# Tuning a minibinder against a YigZ family protein

The target is a YigZ family protein from a Clostridiales bacterium, possibly just one domain of it.

Target sequence: MEFAKTNEIVEKKSKFLGFLLECEDEETIKKALECLKKEHKKANHICWAGRMKSPFFEKAVDDGEPSGTAGRPILGVMQKKDKQNACIFVVRYFGGIKLGAGGLVRAYAKVAADLLQ

Starting binder: MSKEIREIIELIFDEFDDALDNLEKDEEAMKLFENLIKIFKNIIKDYPGDDEEDKEFIDVVEVILDAYKEMLREKIKEYRKRR

The two are predicted to dock like this:
């Protein structure tokens, strides 16, 4: 799977790996998610958001993070930057220090913003 | 926007995080907190930043504040269902 851009941030010892996929269909998103799951078998969460214009698609996935703390912040950043026909995945490895709901929101938003410059 | 101001905003977020975690049984406190989030968002939206880096920071802060507001609204909904 080829991603347009990747990055990494660390917050309270948790590692957040960002992956920007440019895509125009849901099947490409599903294939990318499967690839990330295979590559990152020990990850605690693989959260994501995607936006496509035609046909219209918007989705935010928290993948076991508290509701609204991961996918929604990613989607919000994509919306602010008017990024379309793309999906951002964030793979998280828990570092032993709890961030809390707000800390998670901030980490996921930061990863997404850095990916979109 | 100075590095010091950005650090102050992060400290405010830390306080908002604590409030989110601890406000589950007092609807009036939750509504007050929602109003504080709205006030802070308005202040941040109007912050006089001219360069692209400031605009990007403000955009991210607004996304974070919107997420806090939505999480708080869900807590109020859950509180009301239990009464």
């Amino acid at each position: 799977m080829e991603f347009a851009k990747t990055n990494e941030i660390v917050e309270k010892k948790s590692k957040f790996l960002g992956f920007l996929l440019e895509c125009e269909d849901e099947e490409t998103i599903k294939k990318a998610l499967e690839c990330l799951k295979k590559e990152h078998k020990k990850a605690n969460h693989i959260c994501w958001a995607g936006r496509m214009k035609s046909p219209f698609f918007e989705k935010a996935v928290d993948d076991g993070e508290p509701s609204g703390t991961a996918g929604r912040p990613i989607l919000g950043v994509m919306q602010k930057k008017d990024k379309q026909n793309a999906c951002i995945f964030v793979v998280r490895y828990f570092g032993g220090i709890k961030l809390g709901a707000g800390g998670l929101v901030r980490a996921y938003a930061k990863v997404a913003a850095d990916l979109l410059q | 926007m100075s590095k010091e101001i950005r650090e102050i905003i992060e400290l405010i977020f830390d306080e908002f995080d604590d409030a989110l975690d601890n406000l589950e049984k007092d609807e009036e406190a939750m509504k007050l907190f929602e109003n504080l989030i709205k006030i802070f968002k308005n202040i941040i939206k109007d912050y006089p930043g001219d360069d692209e880096e400031d605009k990007e920071f403000i955009d991210v802060v607004e996304v974070i504040l919107d997420a806090y507001k939505e999480m708080l609204r869900e807590k109020i909904k859950e509180y009301r269902k239990r009464r």

Every structure and binding effect here is computed by prediction, and none is measured.

1. Phe13→His with Met71→Phe: good idea or bad idea for binding? Prediction: bad idea; binding drops. Binder His13 still leans on target Arg106, while the ring at binder position 71 keeps target Ala101 but trades Val105 for Thr69. Either mutation could be responsible, and the starting binder remains the parent.

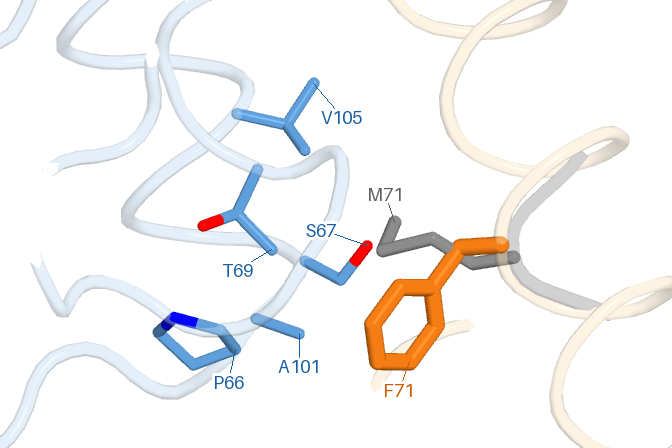
Met71→Phe near target Thr69, Ala101 and Val105, with the old side chain gray, the new one orange and target residues blue. These views use one predicted model apiece and draw its polar contacts as dashes; some don't hold up in repeat predictions, and the text doesn't count them.

2. Does the Asp21→Gln, Tyr68→Ala mutant lose affinity for the target? Prediction: yes, a great deal. No reliable complex emerges. Binder Asp21 only grazed target Ala101, whereas Tyr68 rested against target Gly102. Glycine leaves room for a ring to lie close, so losing the tyrosine is the likelier cause.

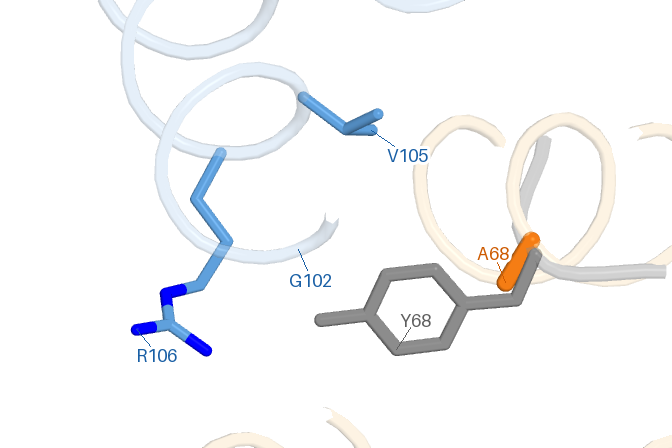
Tyr68→Ala beside target Gly102, Val105 and Arg106.

3. Is this binder improved by Ala67→Gln? Prediction: it appears so. Alanine, on the binder's third helix, reached only target Val105. Glutamine keeps that contact, extends to target Pro73 and hydrogen-bonds to the backbone of target Gly68. Binder Tyr68 also gains target Val105 and a hydrogen bond to the Gly102 backbone. This mutant becomes the parent.

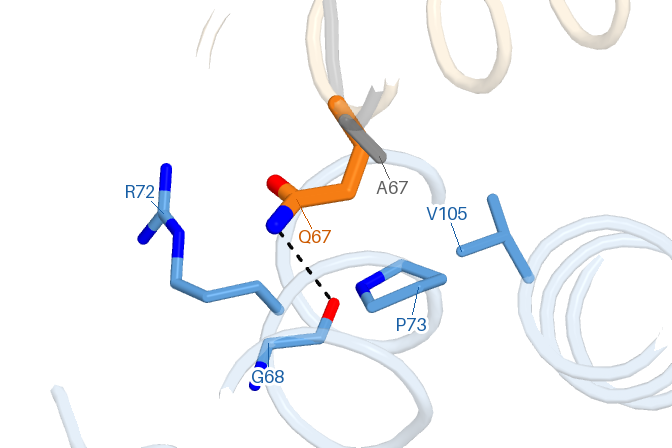
Ala67→Gln among target Gly68, Arg72, Pro73 and Val105.

4. Evaluate Asp17→Gln, Leu20→Ser and Asp59→Ala: better binder, worse binder, or equivalent? Prediction: much worse, with no dependable placement. Binder Asp17 had formed a salt bridge with target Arg106, Leu20 brushed target Gly102, and Asp59 lay against target Lys80. Removing acids beside positive side chains plausibly hurts, though the effects can't be separated.

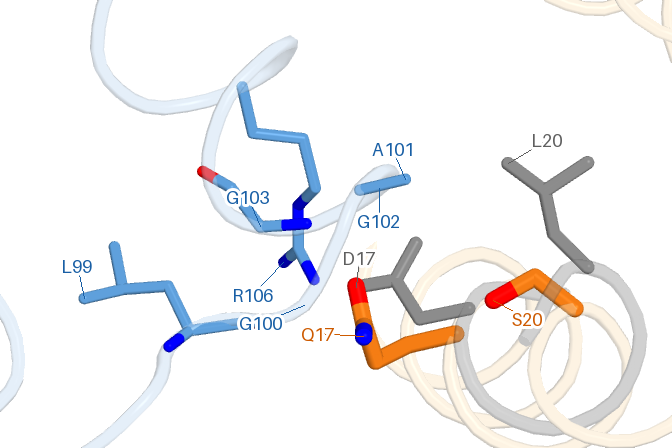
Asp17→Gln and Leu20→Ser, laid onto the parent's pose near target Gly102 and Arg106.

5. How's binding affected by Phe13→Tyr with Ile64→Asn? Prediction: negatively. Both positions still touch target Arg106, and position 64 keeps target Val105, now with a polar amide against a greasy surface. Binder Tyr68 gains a hydrogen bond to that arginine, but binder Glu10 and Asp14 lose their salt bridges to it, which may contribute.

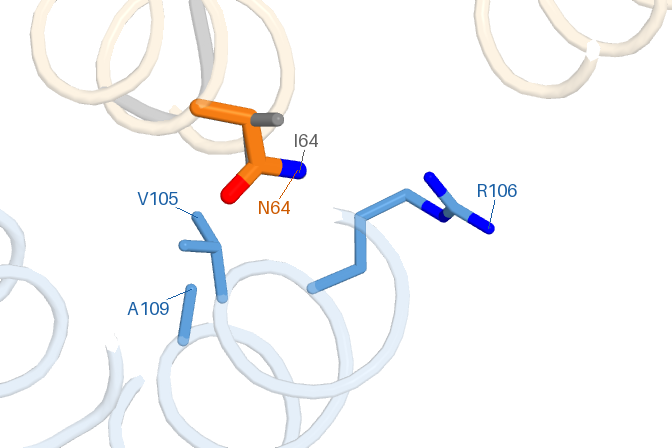
Ile64→Asn facing target Val105, Arg106 and Ala109.

6. Val63→Gln with Gln67→Leu: good idea or bad idea? Prediction: bad idea; binding falls sharply, and the pose shifts. Binder Val63 nestled among target Pro73, Gly76, Val77 and Lys80, a patch that probably suits a compact hydrophobe; glutamine only skims the target. Binder Leu67 meets target Gly68 and Thr69, but its side chain cannot hydrogen-bond.

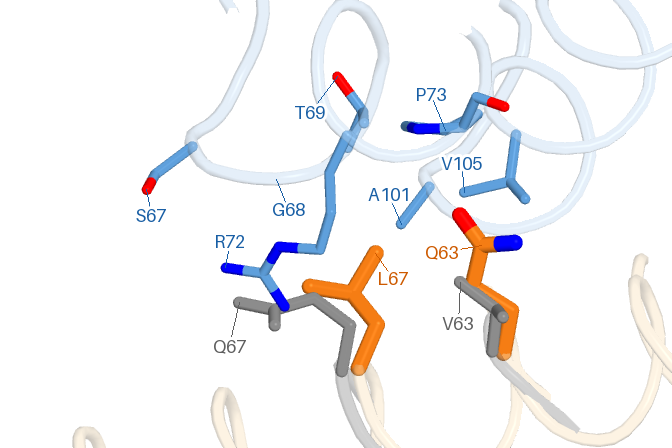
Val63→Gln and Gln67→Leu near target Gly68, Thr69 and Pro73, with the old binder laid onto the new pose.

7. Does the Asp21→Glu mutant lose affinity? Prediction: no, affinity is preserved. Aspartate only skirted target Gly100, Ala101 and Gly102, while the longer glutamate hydrogen-bonds to the Ala101 backbone. That bond brings no clear gain, and the parent stays.

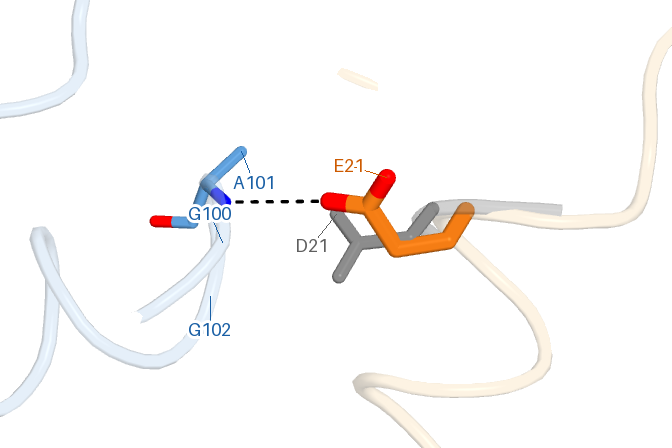
Asp21→Glu beside target Gly100, Ala101 and Gly102.

8. Is this binder improved by Phe13→Tyr, Leu20→Glu and Tyr68→Arg? Prediction: it appears not; binding worsens greatly, leaving no credible pose. Binder Phe13 had contacted target Arg106, Leu20 brushed target Gly102, and Tyr68 covered target Gly102, Val105 and Arg106. Replacing that ring with a positive charge beside an arginine is a likely culprit.

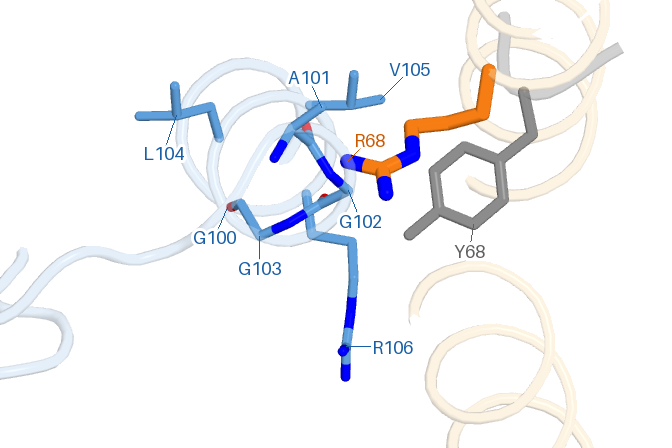
Tyr68→Arg, laid onto the parent's pose near target Gly102, Val105 and Arg106.

9. Evaluate Glu10→Tyr with Glu56→Lys: better, worse, or equivalent? Prediction: worse binder. Binder Tyr10 gives up the salt bridge to target Arg106 and finds no lasting partner. Binder Lys56 loses the bridge to target Lys81 and now carries the same charge, which may keep it at arm's length.

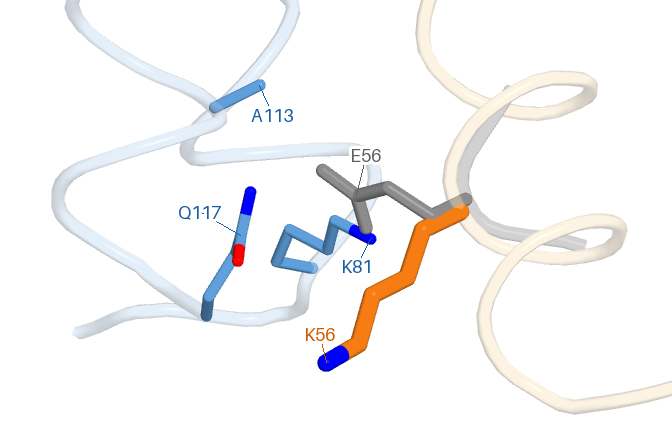
Glu56→Lys near target Lys81 and Gln117.

10. How's binding affected by Asp59→Tyr, Glu62→Arg and Ile64→Leu? Prediction: very negatively, and the binder's position becomes uncertain. Both acids had flanked target Lys80, which now would face a bulky ring and a like charge. Leucine also reshapes the side chain that met target Val105 and Arg106, so blame can't be assigned.

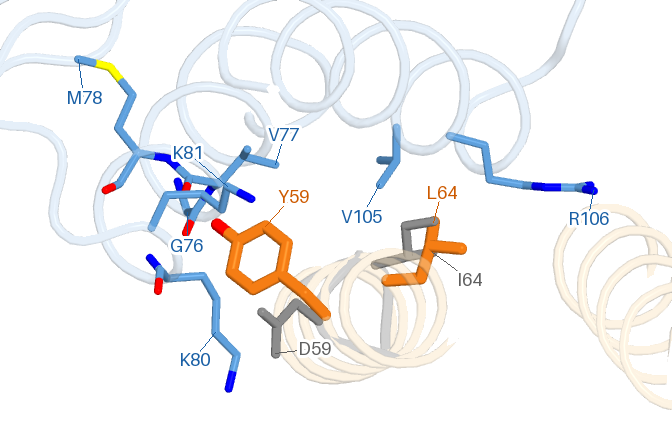
Asp59→Tyr and Ile64→Leu, laid onto the parent's pose near target Lys80, Val105 and Arg106.

11. Asp17→Ile: good idea or bad idea? Prediction: bad idea; binding drops steeply, with no trustworthy complex. On the binder's first helix, Asp17 sat against target Gly102 and paired with target Arg106. Isoleucine is branched and uncharged. Since this mutation stands alone, it suggests that the small acid is an anchor, consistent with mutant 4.

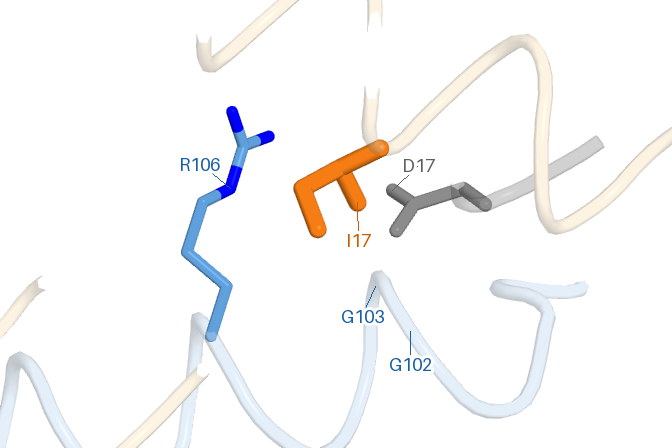
Asp17→Ile beside target Gly102, Gly103 and Arg106.

12. Does the Glu62→Ile mutant lose affinity? Prediction: no, it holds about level. The salt bridge to target Lys80 disappears, but isoleucine still rests against that lysine, whose long hydrocarbon stem can suit a hydrophobe. This bridge seems dispensable. The parent keeps its glutamate.

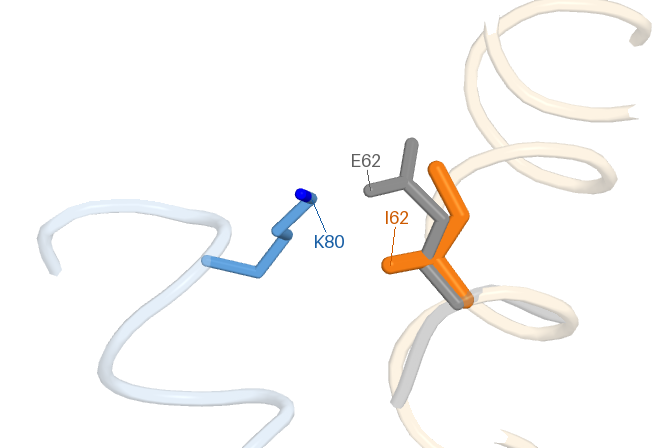
Glu62→Ile against target Lys80.

13. Is this binder improved by Glu28→Lys with Val60→Leu? Prediction: it appears so. Position 28, on the binder's second helix, makes no lasting target contact either way. Binder Val60 hardly reached target Ala109 and Ala113, while leucine settles against target Ala109 and Lys110. That extra reach probably explains the gain, though it isn't tested alone. Both mutations carry forward.

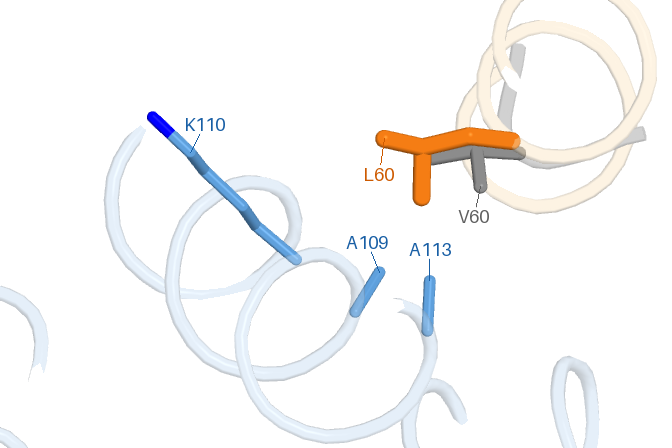
Val60→Leu facing target Ala109, Lys110 and Ala113.

14. Evaluate Leu20→Ala with Leu60→Gln: better, worse, or equivalent? Prediction: far worse, with no convincing pose. Glutamine puts a polar group where leucine met target Ala109 and Lys110. Binder Leu20 only brushed target Gly102, but might support the binder's own fold, so either mutation could matter.

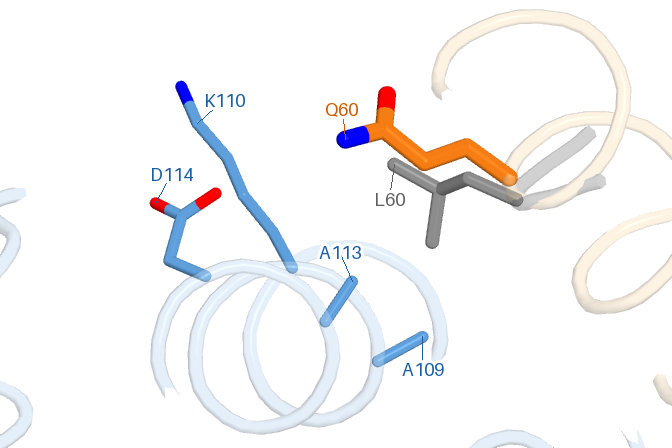
Leu60→Gln, laid onto the parent's pose near target Ala109 and Lys110.

15. How's binding affected by Asp14→Pro, Asp21→Glu and Glu56→Arg? Prediction: very negatively. Proline removes a salt bridge to target Arg106 and may distort the binder's first helix. Binder Arg56 leaves target Lys81 for Gln117, though binder Asp59 takes over that bridge. Binder Glu21, harmless alone earlier, merely grazes target Gly100.

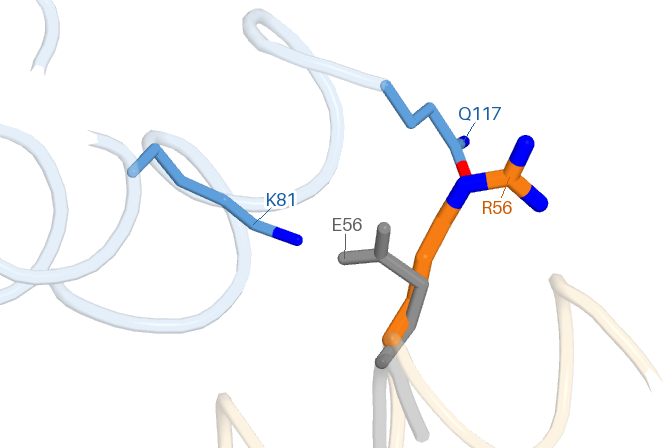
Glu56→Arg near target Lys81 and Gln117.

16. Glu62→Asp with Gln67→Ser: good idea or bad idea? Prediction: bad idea; binding drops. Aspartate preserves the salt bridge to target Lys80. Serine keeps target Val105 but loses target Pro73 and the hydrogen bond to target Gly68, so the shorter reach at binder position 67 is the likelier cause.

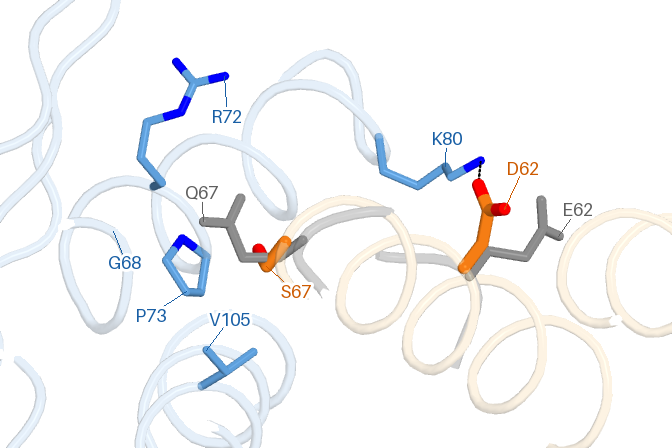
Gln67→Ser and Glu62→Asp with target Gly68, Pro73, Lys80 and Val105.

17. Does the Glu10→Asn, Asp21→Glu, Met71→Leu mutant lose affinity? Prediction: no, it gains affinity. Binder Asn10 gives up the bridge to target Arg106, Glu21 hydrogen-bonds to the target Ala101 backbone, and Leu71 trades target Ala101 and Val105 for Gly68. Binder Gln67 loses its hydrogen bond but meets target Arg72, and binder Tyr68 gains contact with target Arg106. These exchanges offer no single explanation. All three mutations enter the parent.

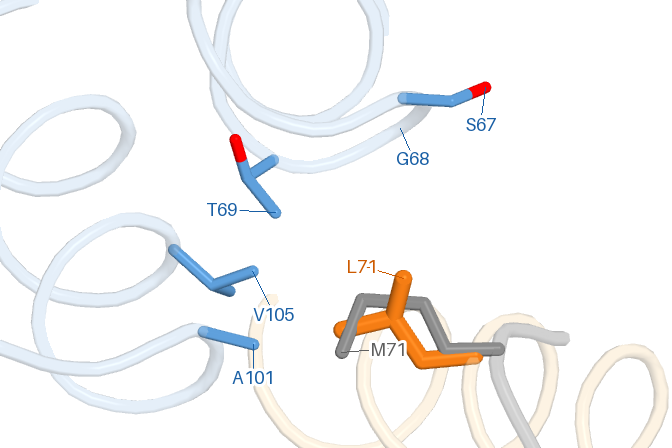
Met71→Leu near target Gly68, Ala101 and Val105.

18. Is this binder improved by Glu62→Asp, Val63→Ala and Glu74→Pro? Prediction: it appears not; binding worsens greatly. Binder Asp62 still pairs with target Lys80, but Ala63 largely vacates the patch at target Gly76, Val77 and Lys80. Proline removes a salt bridge to target Arg72 and may bend the binder's third helix. Binder Lys41 also comes near the like-charged target Lys80.

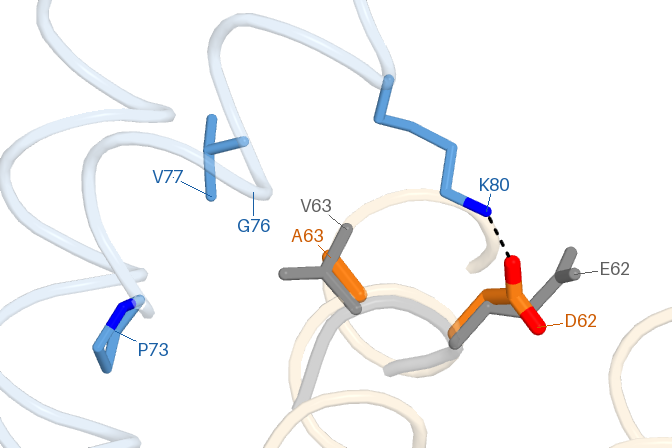
Val63→Ala and Glu62→Asp beside target Gly76, Val77 and Lys80.

The best design is mutant 17, predicted to bind far better than the starting binder, with a confidently modelled interface. It carries Glu10→Asn, Asp21→Glu, Glu28→Lys, Val60→Leu, Ala67→Gln and Met71→Leu.

Final binder: MSKEIREIINLIFDEFDDALENLEKDEKAMKLFENLIKIFKNIIKDYPGDDEEDKEFIDLVEVILDQYKELLREKIKEYRKRR

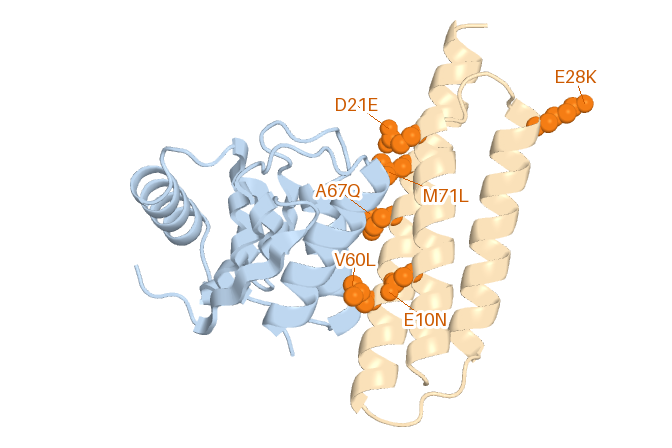
The final complex, with the target pale blue, the binder pale orange and side chains that differ from the start as orange spheres.

So what does this target want? The predictions favor hydrophobic contact along the binder's third helix: Leu60 against target Ala109 and Lys110, Val63 against target Gly76, Val77 and Lys80, and Ile64 against target Arg106. They favor a long glutamine at binder position 67, reaching target Pro73 and Val105, and a tyrosine at 68 lying over target Gly102.

Around that center, they favor acids facing the target's positive charges, above all binder Asp17 at target Arg106. Binder Asp14, Glu56, Asp59 and Glu74 look worth keeping, as do Phe13 and Leu20, although each was changed only alongside other mutations. The salt bridges from binder positions 10 and 62 appear optional.

The predictions argue against removing Asp17 and, less conclusively, against polar side chains at binder positions 60, 63 and 64, shrinking 63, 67 or 68, prolines within the helices, and positive charges facing target Lys80, Lys81 or Arg106.